# Reading a Helical Interface on GreA

On one face of transcription elongation factor GreA, a loop offers a methionine, a flexible and greasy side chain in a neighborhood rich in charge. GreA helps stalled RNA polymerase resume transcription. The binder is a 65-residue minibinder that meets this face with two helices.

Target, GreA: MEKVPMTLRGEQMLRTELERLLKLRPQISEAIAEARELGDLKENAEYHAAREEQGICEAQIRDIEYKLSVAQVIDVTKMENTGKVIFGSTVTLIDVDTDEEKTYQIVGDDEADIKAGRISVSSPIARGLIGKMEGDEVAIQTPGGAKDFEIDRVEYI

Starting binder: QPNRNDPEFRQQVKYFAIFEYMQAQEAARRKGLSPEAYSRLKQRIFDEAVEEYRRQLAKARRRRR

Folding the sequences together gives this model.
């Protein structure tokens, strides 16, 4: 299976969450043991709640470990900037009709956060941008229809 | 000029050519390429990307001078 691109920030966030979950694991095990010791009144509800929490925690650990195992971590700050839009680059677009400016970073599918300006590499807008050069004019399909943009700036930050 | 077998240079070329690799992956899936055919496609992309990356670096460095 091919590697999946991921930013350094994305890798660090997953590793931080993994560390949190690994520390949580023994606390859940202890809660299960305590629930079994409390007798019939609490055993069913607390025991089942703790077992459910264990299942969720273990599923989350497996998911993160898988994502890290298939990740190709890309640090654009180690690249000399050619002006090419690549994974992890930050792109400032100008709407050629309105002169409105928008800035996006192209990130992995699991790192997208539109309010923070991070768009998935799989998104239509990112697919229209990646591979293009600073100064290019591009037509991108948006929710409001096809729009023409100029790639004003490409930064590897 | 870095040797094309240098691991750091090879990594830079692959990052530079990420678009071409993404297109190749989609084409391989769509056409059902054999593992061998897909491997040859990726090698061709790498070889072409080395040449283009060197050209674009030279252009970018002249722009700064």

The methionine is target M79. In the starting design it is touched by binder residues Q12 and Y15 on helix 1 and Y53 on helix 2. Around it lie the target's hydrophobic I74, F87, V121 and I130, and its charged E2, E80, K84 and R127. Every structure and every outcome below is computed; nothing has been measured. Each design alters the working design, which at first is the starting binder, and substitutions are carried forward only when predicted binding improves.

## 1. M22D and E26Y

The variant carrying M22D and E26Y, both on helix 1, is predicted to be a far weaker binder than the working design. Before the change, binder M22 rests against target V121, and binder E26 forms a salt bridge with target R127. Afterward the model settles on no reliable placement, so no new contacts can be read. A likely reason is that D22 sets a charge beside a hydrophobic valine while Y26 gives up the charge that paired with R127. The working design stands.

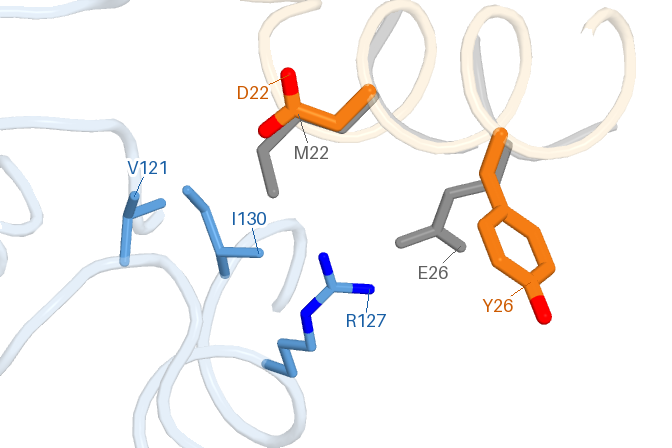
M22D and E26Y laid onto the earlier pose, with old side chains gray, new ones orange, and target V121, R127 and I130 blue. Throughout, dashed lines are the polar contacts of just the one model drawn; the text counts only contacts that most of the models share.

## 2. E20Y and Y53E

If E20Y and Y53E are made together, binding is likely to be much poorer. Binder E20, on helix 1, starts in a salt bridge with target K84; binder Y53, on helix 2, lies against target M79. The predicted complex loses its definition with both replaced. Tyrosine cannot supply the negative charge that paired with K84, and glutamate is probably a poor neighbor for a methionine. The pair is not kept, and the two effects cannot be separated.

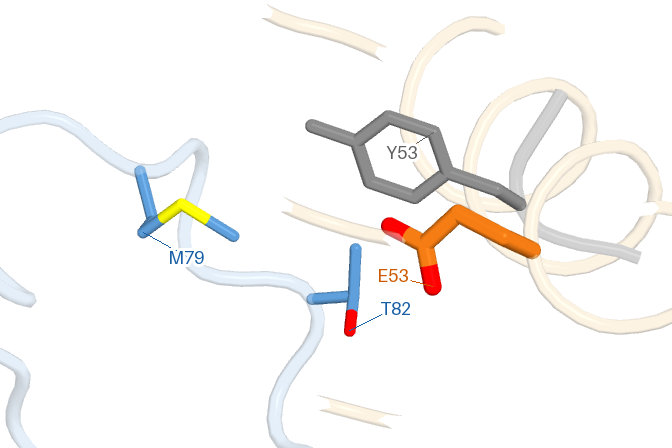
Y53E on helix 2, with target M79 and T82.

## 3. L57Y and R63E

L57Y and R63E in the binder: likely a far poorer binder than the working design. Both positions are on helix 2. L57 contacts target E80 and T82, whereas R63 only grazes T82. The modelled pose is no longer trustworthy once both change. L57 has more contact to lose, and the bulkier, more polar tyrosine may not fit its place, but the pairing leaves that unproven. The working design is unchanged.

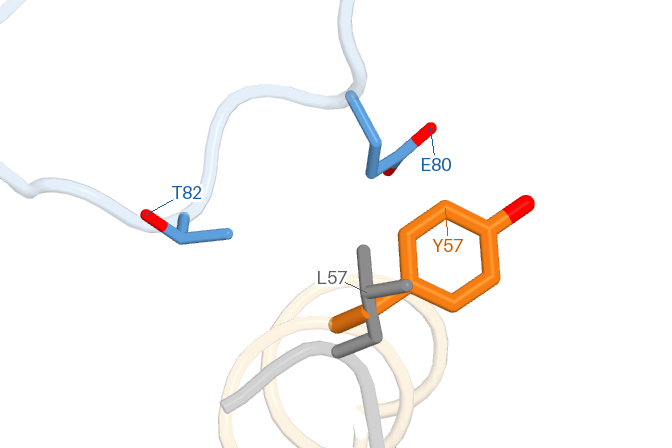
L57Y on helix 2, with target E80 and T82.

## 4. K42R and L57N

With K42R and L57N, the binder's predicted hold on the target loosens greatly. On helix 2, K42 forms a salt bridge with target E2, and L57 again covers E80 and T82. Arginine keeps the positive charge at position 42, so the swap from leucine to small, polar asparagine is the more suspect of the two, though only by inference. No dependable arrangement emerges, and neither substitution is carried forward.

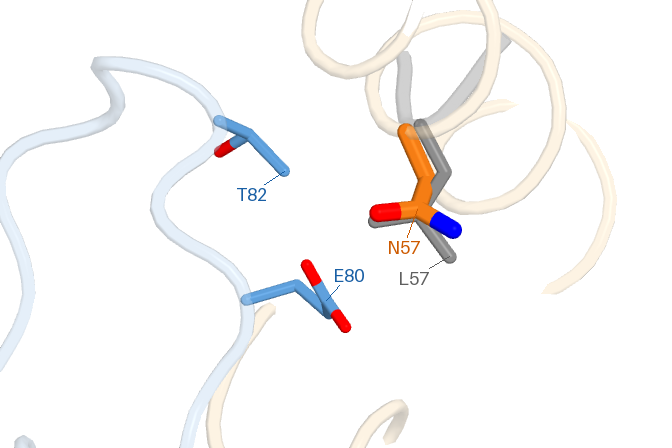
L57N on helix 2, with target E80 and T82.

## 5. K31E

A single change is made to the binder: K31E, near the end of helix 1. The predicted outcome for binding is essentially no change. Neither the lysine nor the glutamate holds a steady contact with the target, which fits the result. The salt bridge between binder K42 and target E2 does disappear from the model, yet without a clear cost. The working design keeps K31.

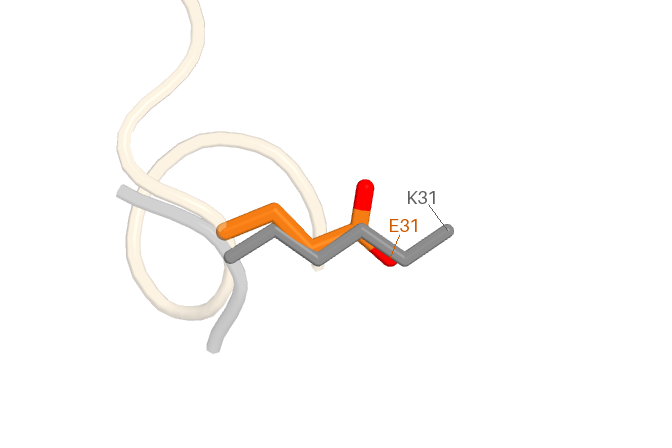
K31E on helix 1, where no target residue is close enough to be drawn.

## 6. R64Y

The R64Y variant, altered in the loop after helix 2, is predicted to be a weaker binder than the working design, by a plain margin. R64 forms a salt bridge with target E80. Y64 finds no lasting contact of its own. Because this substitution stands alone, the decline can be assigned to it, and the lost charge pairing is the likely reason. R64 stays.

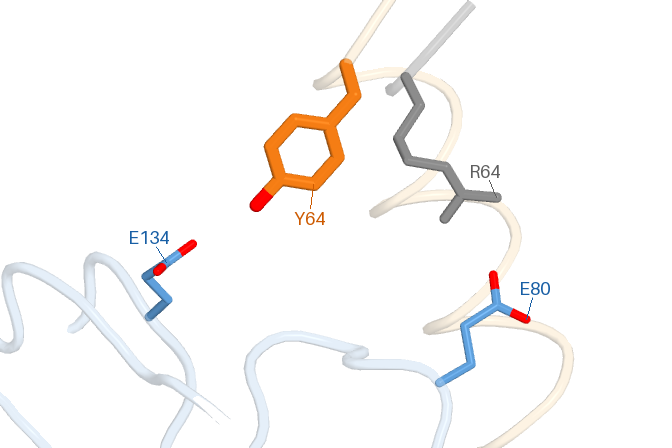
R64Y in the loop after helix 2, with target E80 and E134.

## 7. K42E and L57F

If K42E and L57F are made, binding is likely to be much poorer. K42E reverses the charge that faced target E2, so attraction would give way to repulsion. L57F retains a hydrophobic side chain near target E80 and T82 but makes it larger and aromatic. The model offers no firm pose from which to judge either one. Both are set aside.

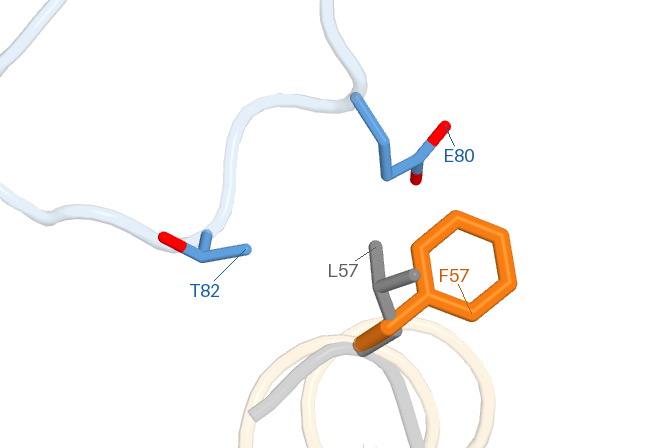
L57F on helix 2, with target E80 and T82.

## 8. Q56M

Q56M in the binder: likely about on par with the working design. Q56, on helix 2, touches target T82. M56 keeps that contact and adds target M133, a natural hydrophobic partner. The extra contact brings no predicted gain, and the contacts do not say why. Q56 remains.

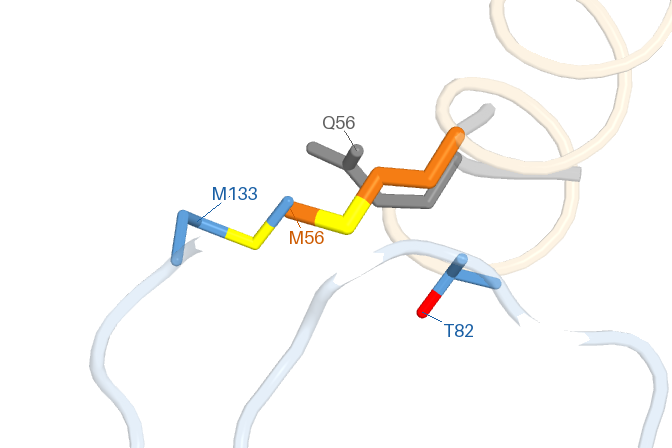
Q56M on helix 2, with target T82 and M133.

## 9. F16G and Y53E

With F16G and Y53E, the binder's hold is predicted to loosen greatly. F16, on helix 1, lies against target T82 and K84, and its backbone hydrogen-bonds to K84; Y53 covers target M79. Glycine has no side chain to replace the phenylalanine, and glutamate swaps an aromatic surface for a charge. The computed complex becomes indistinct, and the working design is retained.

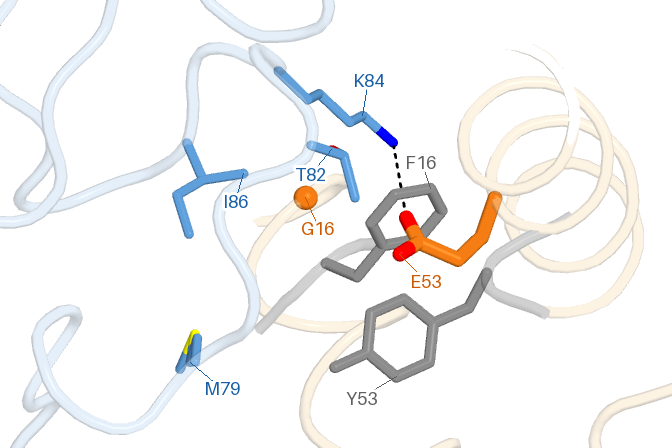
F16G and Y53E, with target M79, T82, K84 and I86.

## 10. F16V and R64K

Two changes are made to the binder: F16V and R64K. The predicted outcome for binding is a decline, plain rather than drastic. V16 keeps its backbone hydrogen bond to target K84 and still touches that residue, but loses T82. K64 preserves the positive charge yet scarcely reaches target E80. Elsewhere, binder I18 loses target F87, and binder E20 loses its salt bridge with K84. Valine's smaller size may explain part of this. Neither substitution is kept.

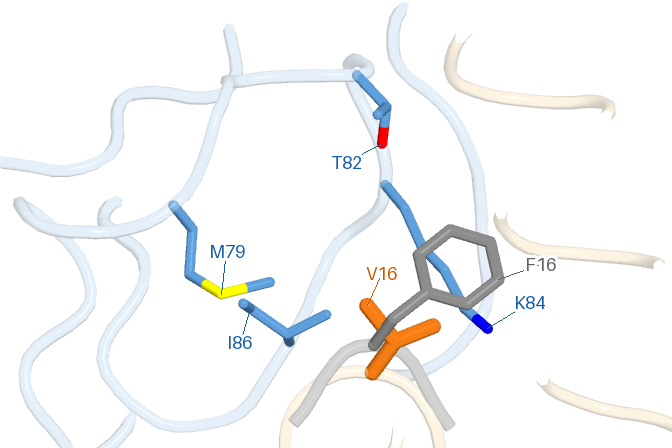
F16V on helix 1, with target M79, T82, K84 and I86.

## 11. Y15N and Q56L

The variant with Y15N on helix 1 and Q56L on helix 2 is predicted to be the stronger binder, by a plain margin. Y15 had used its side chain to hydrogen-bond to the backbone of target V73. N15 gives that up but still contacts target I74 and M79. L56 keeps T82 and adds M133, a hydrophobic match. M56 gained the same contact without benefit, so M133 alone does not account for the improvement, and the pair cannot be divided. Both substitutions enter the working design.

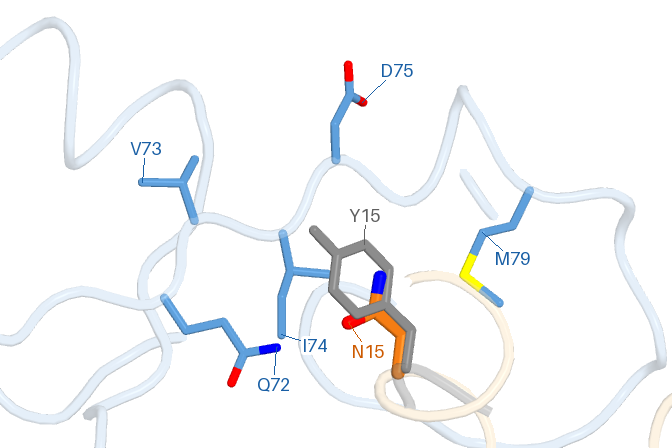
Y15N on helix 1, with target Q72, V73, I74, D75 and M79.

## 12. N15Y and I18P

If N15Y, which restores the original tyrosine, and I18P are made, binding is likely to be much poorer. In the working design, N15 touches target I74 and M79, and I18 lies against target P5, F87 and I130. Proline commonly disrupts a helix, and position 18 is within helix 1, so it is the likelier culprit. The model gives no reliable pose to confirm this. N15 and I18 stay.

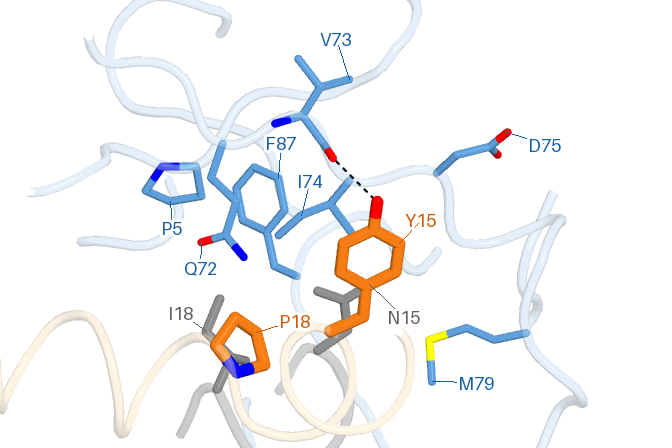
N15Y and I18P on helix 1, with target P5, Q72, V73, I74, D75, M79 and F87.

## 13. I18A

I18A in the binder: likely a far better binder than the working design. A18 makes only light contact with target P5, Q72, I74 and F87, less than isoleucine made. Its neighbors gain: F16 reaches target I86, and F19 reaches V121 and R127. There are losses too, namely Q12's contact with M79 and F16's backbone hydrogen bond to K84. Perhaps the smaller alanine lets the two phenylalanines settle more fully. I18A joins the working design.

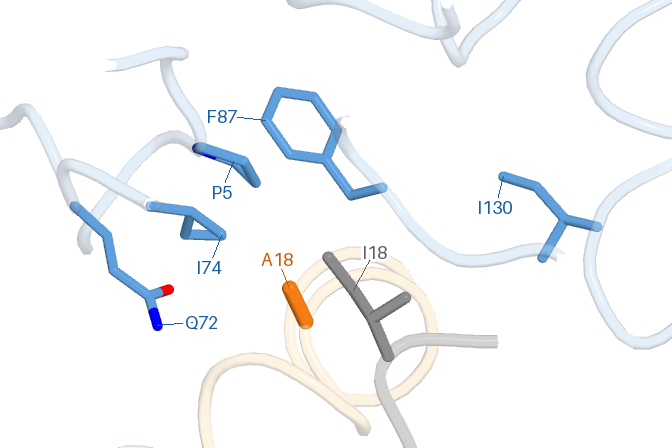
I18A on helix 1, with target P5, Q72, I74, F87 and I130.

## 14. L56E and A60T

With L56E and A60T, both on helix 2, the binder's predicted hold loosens greatly. L56 lies against target T82, K84 and M133; E56 keeps T82 and M133 but not K84. T60, like A60, makes only slight contacts. Binder K14 gains a backbone hydrogen bond to target Q72, while F16 loses I86, Y38 its hydrogen bond to E2, and E52 its packing against K84. A charge beside M133 is a plausible fault. The working design stands.

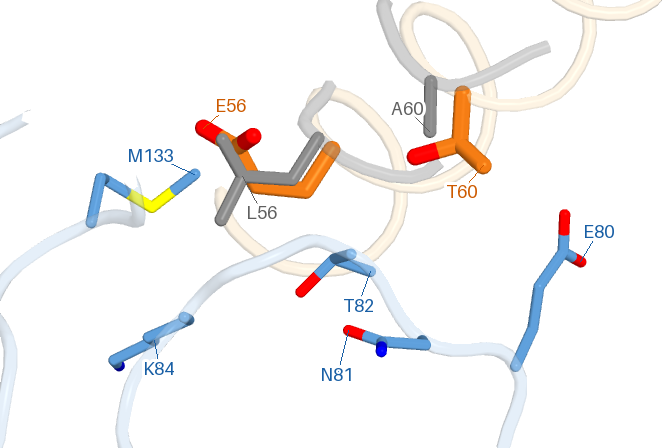
L56E and A60T on helix 2, with target E80, N81, T82, K84 and M133.

## 15. F16A and M22T

Two changes are made on helix 1: F16A and M22T. The predicted outcome for binding is a steep decline. F16 now covers target M79, K84 and I86, while M22 touches P5 and V121. Both replacements are smaller, and threonine is also more polar, so hydrophobic contact is probably lost. The model yields no firm pose, and F16 and M22 are retained.

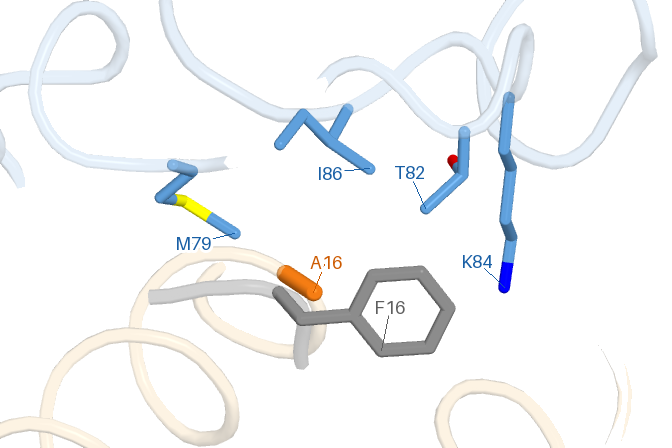
F16A laid onto the earlier pose, with target M79, T82, K84 and I86.

## 16. Q23E and L57N

The variant with Q23E on helix 1 and L57N on helix 2 is predicted to be a far weaker binder than the working design. Q23 had only brushed target R127; E23 forms salt bridges with target K102 and K147 and touches T142. Yet N57 loses L57's contacts with E80 and T82, F19 loses R127, and Y38 loses E2. The new charge pairs apparently do not repay those losses. Neither substitution is kept.

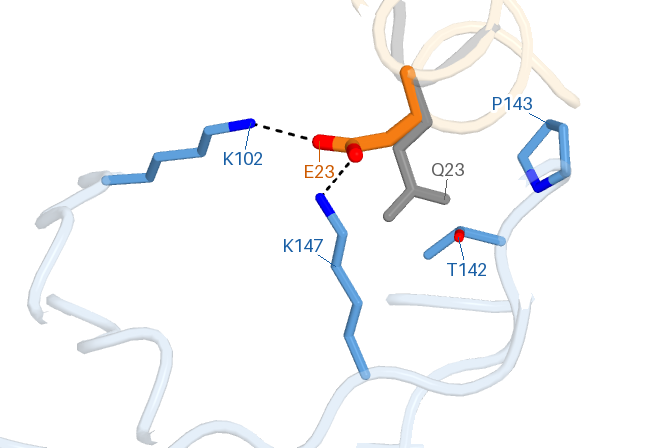
Q23E, with the old binder laid onto the new pose and target K102, T142, P143 and K147 drawn.

## The final design

The best design overall carries Y15N, I18A and Q56L, and is predicted to bind far better than the starting binder.

Final binder: QPNRNDPEFRQQVKNFAAFEYMQAQEAARRKGLSPEAYSRLKQRIFDEAVEEYRRLLAKARRRRR

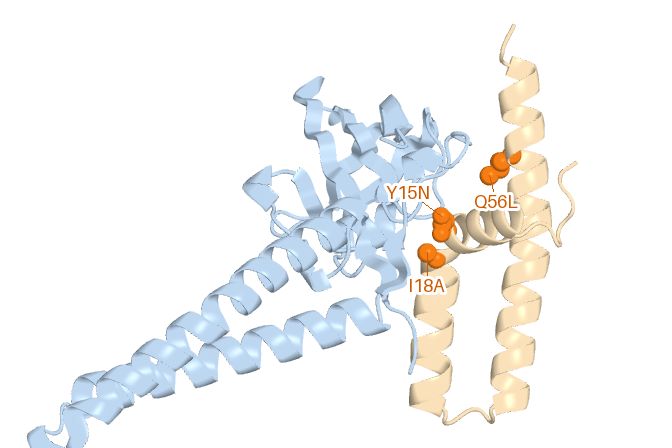
The whole complex, with target pale blue, binder pale orange, and side chains that differ from the start as orange spheres.

## What this target wants from a binder

The predictions favor a hydrophobic core flanked by matched charges. On helix 1, position 16 favors phenylalanine against target M79, K84 and I86: glycine, valine and alanine all fare worse, though always alongside another change. M22 suits P5 and V121, with the same caution. F19, never substituted, covers V121, R127 and I130. Position 18 favors small alanine, the clearest single gain, while proline there is best avoided. Asparagine is acceptable at 15, but its own contribution is unresolved.

On helix 2, Y53 covers M79 and T82, and glutamate there accompanies two steep declines. Position 57 favors leucine: tyrosine, phenylalanine and asparagine all coincide with large losses, always in pairs. Position 56 tolerates glutamine or methionine and accepts leucine, but glutamate looks unwise.

Charge matters at the edges. R64 should remain arginine to pair with target E80, as R61 also does. E52 pairs with K84, and Y38 and Q25 engage E2; these last four binder positions were never varied, so their value is inferred from contacts alone. New salt bridges are a poor bargain if the hydrophobic contacts are lost.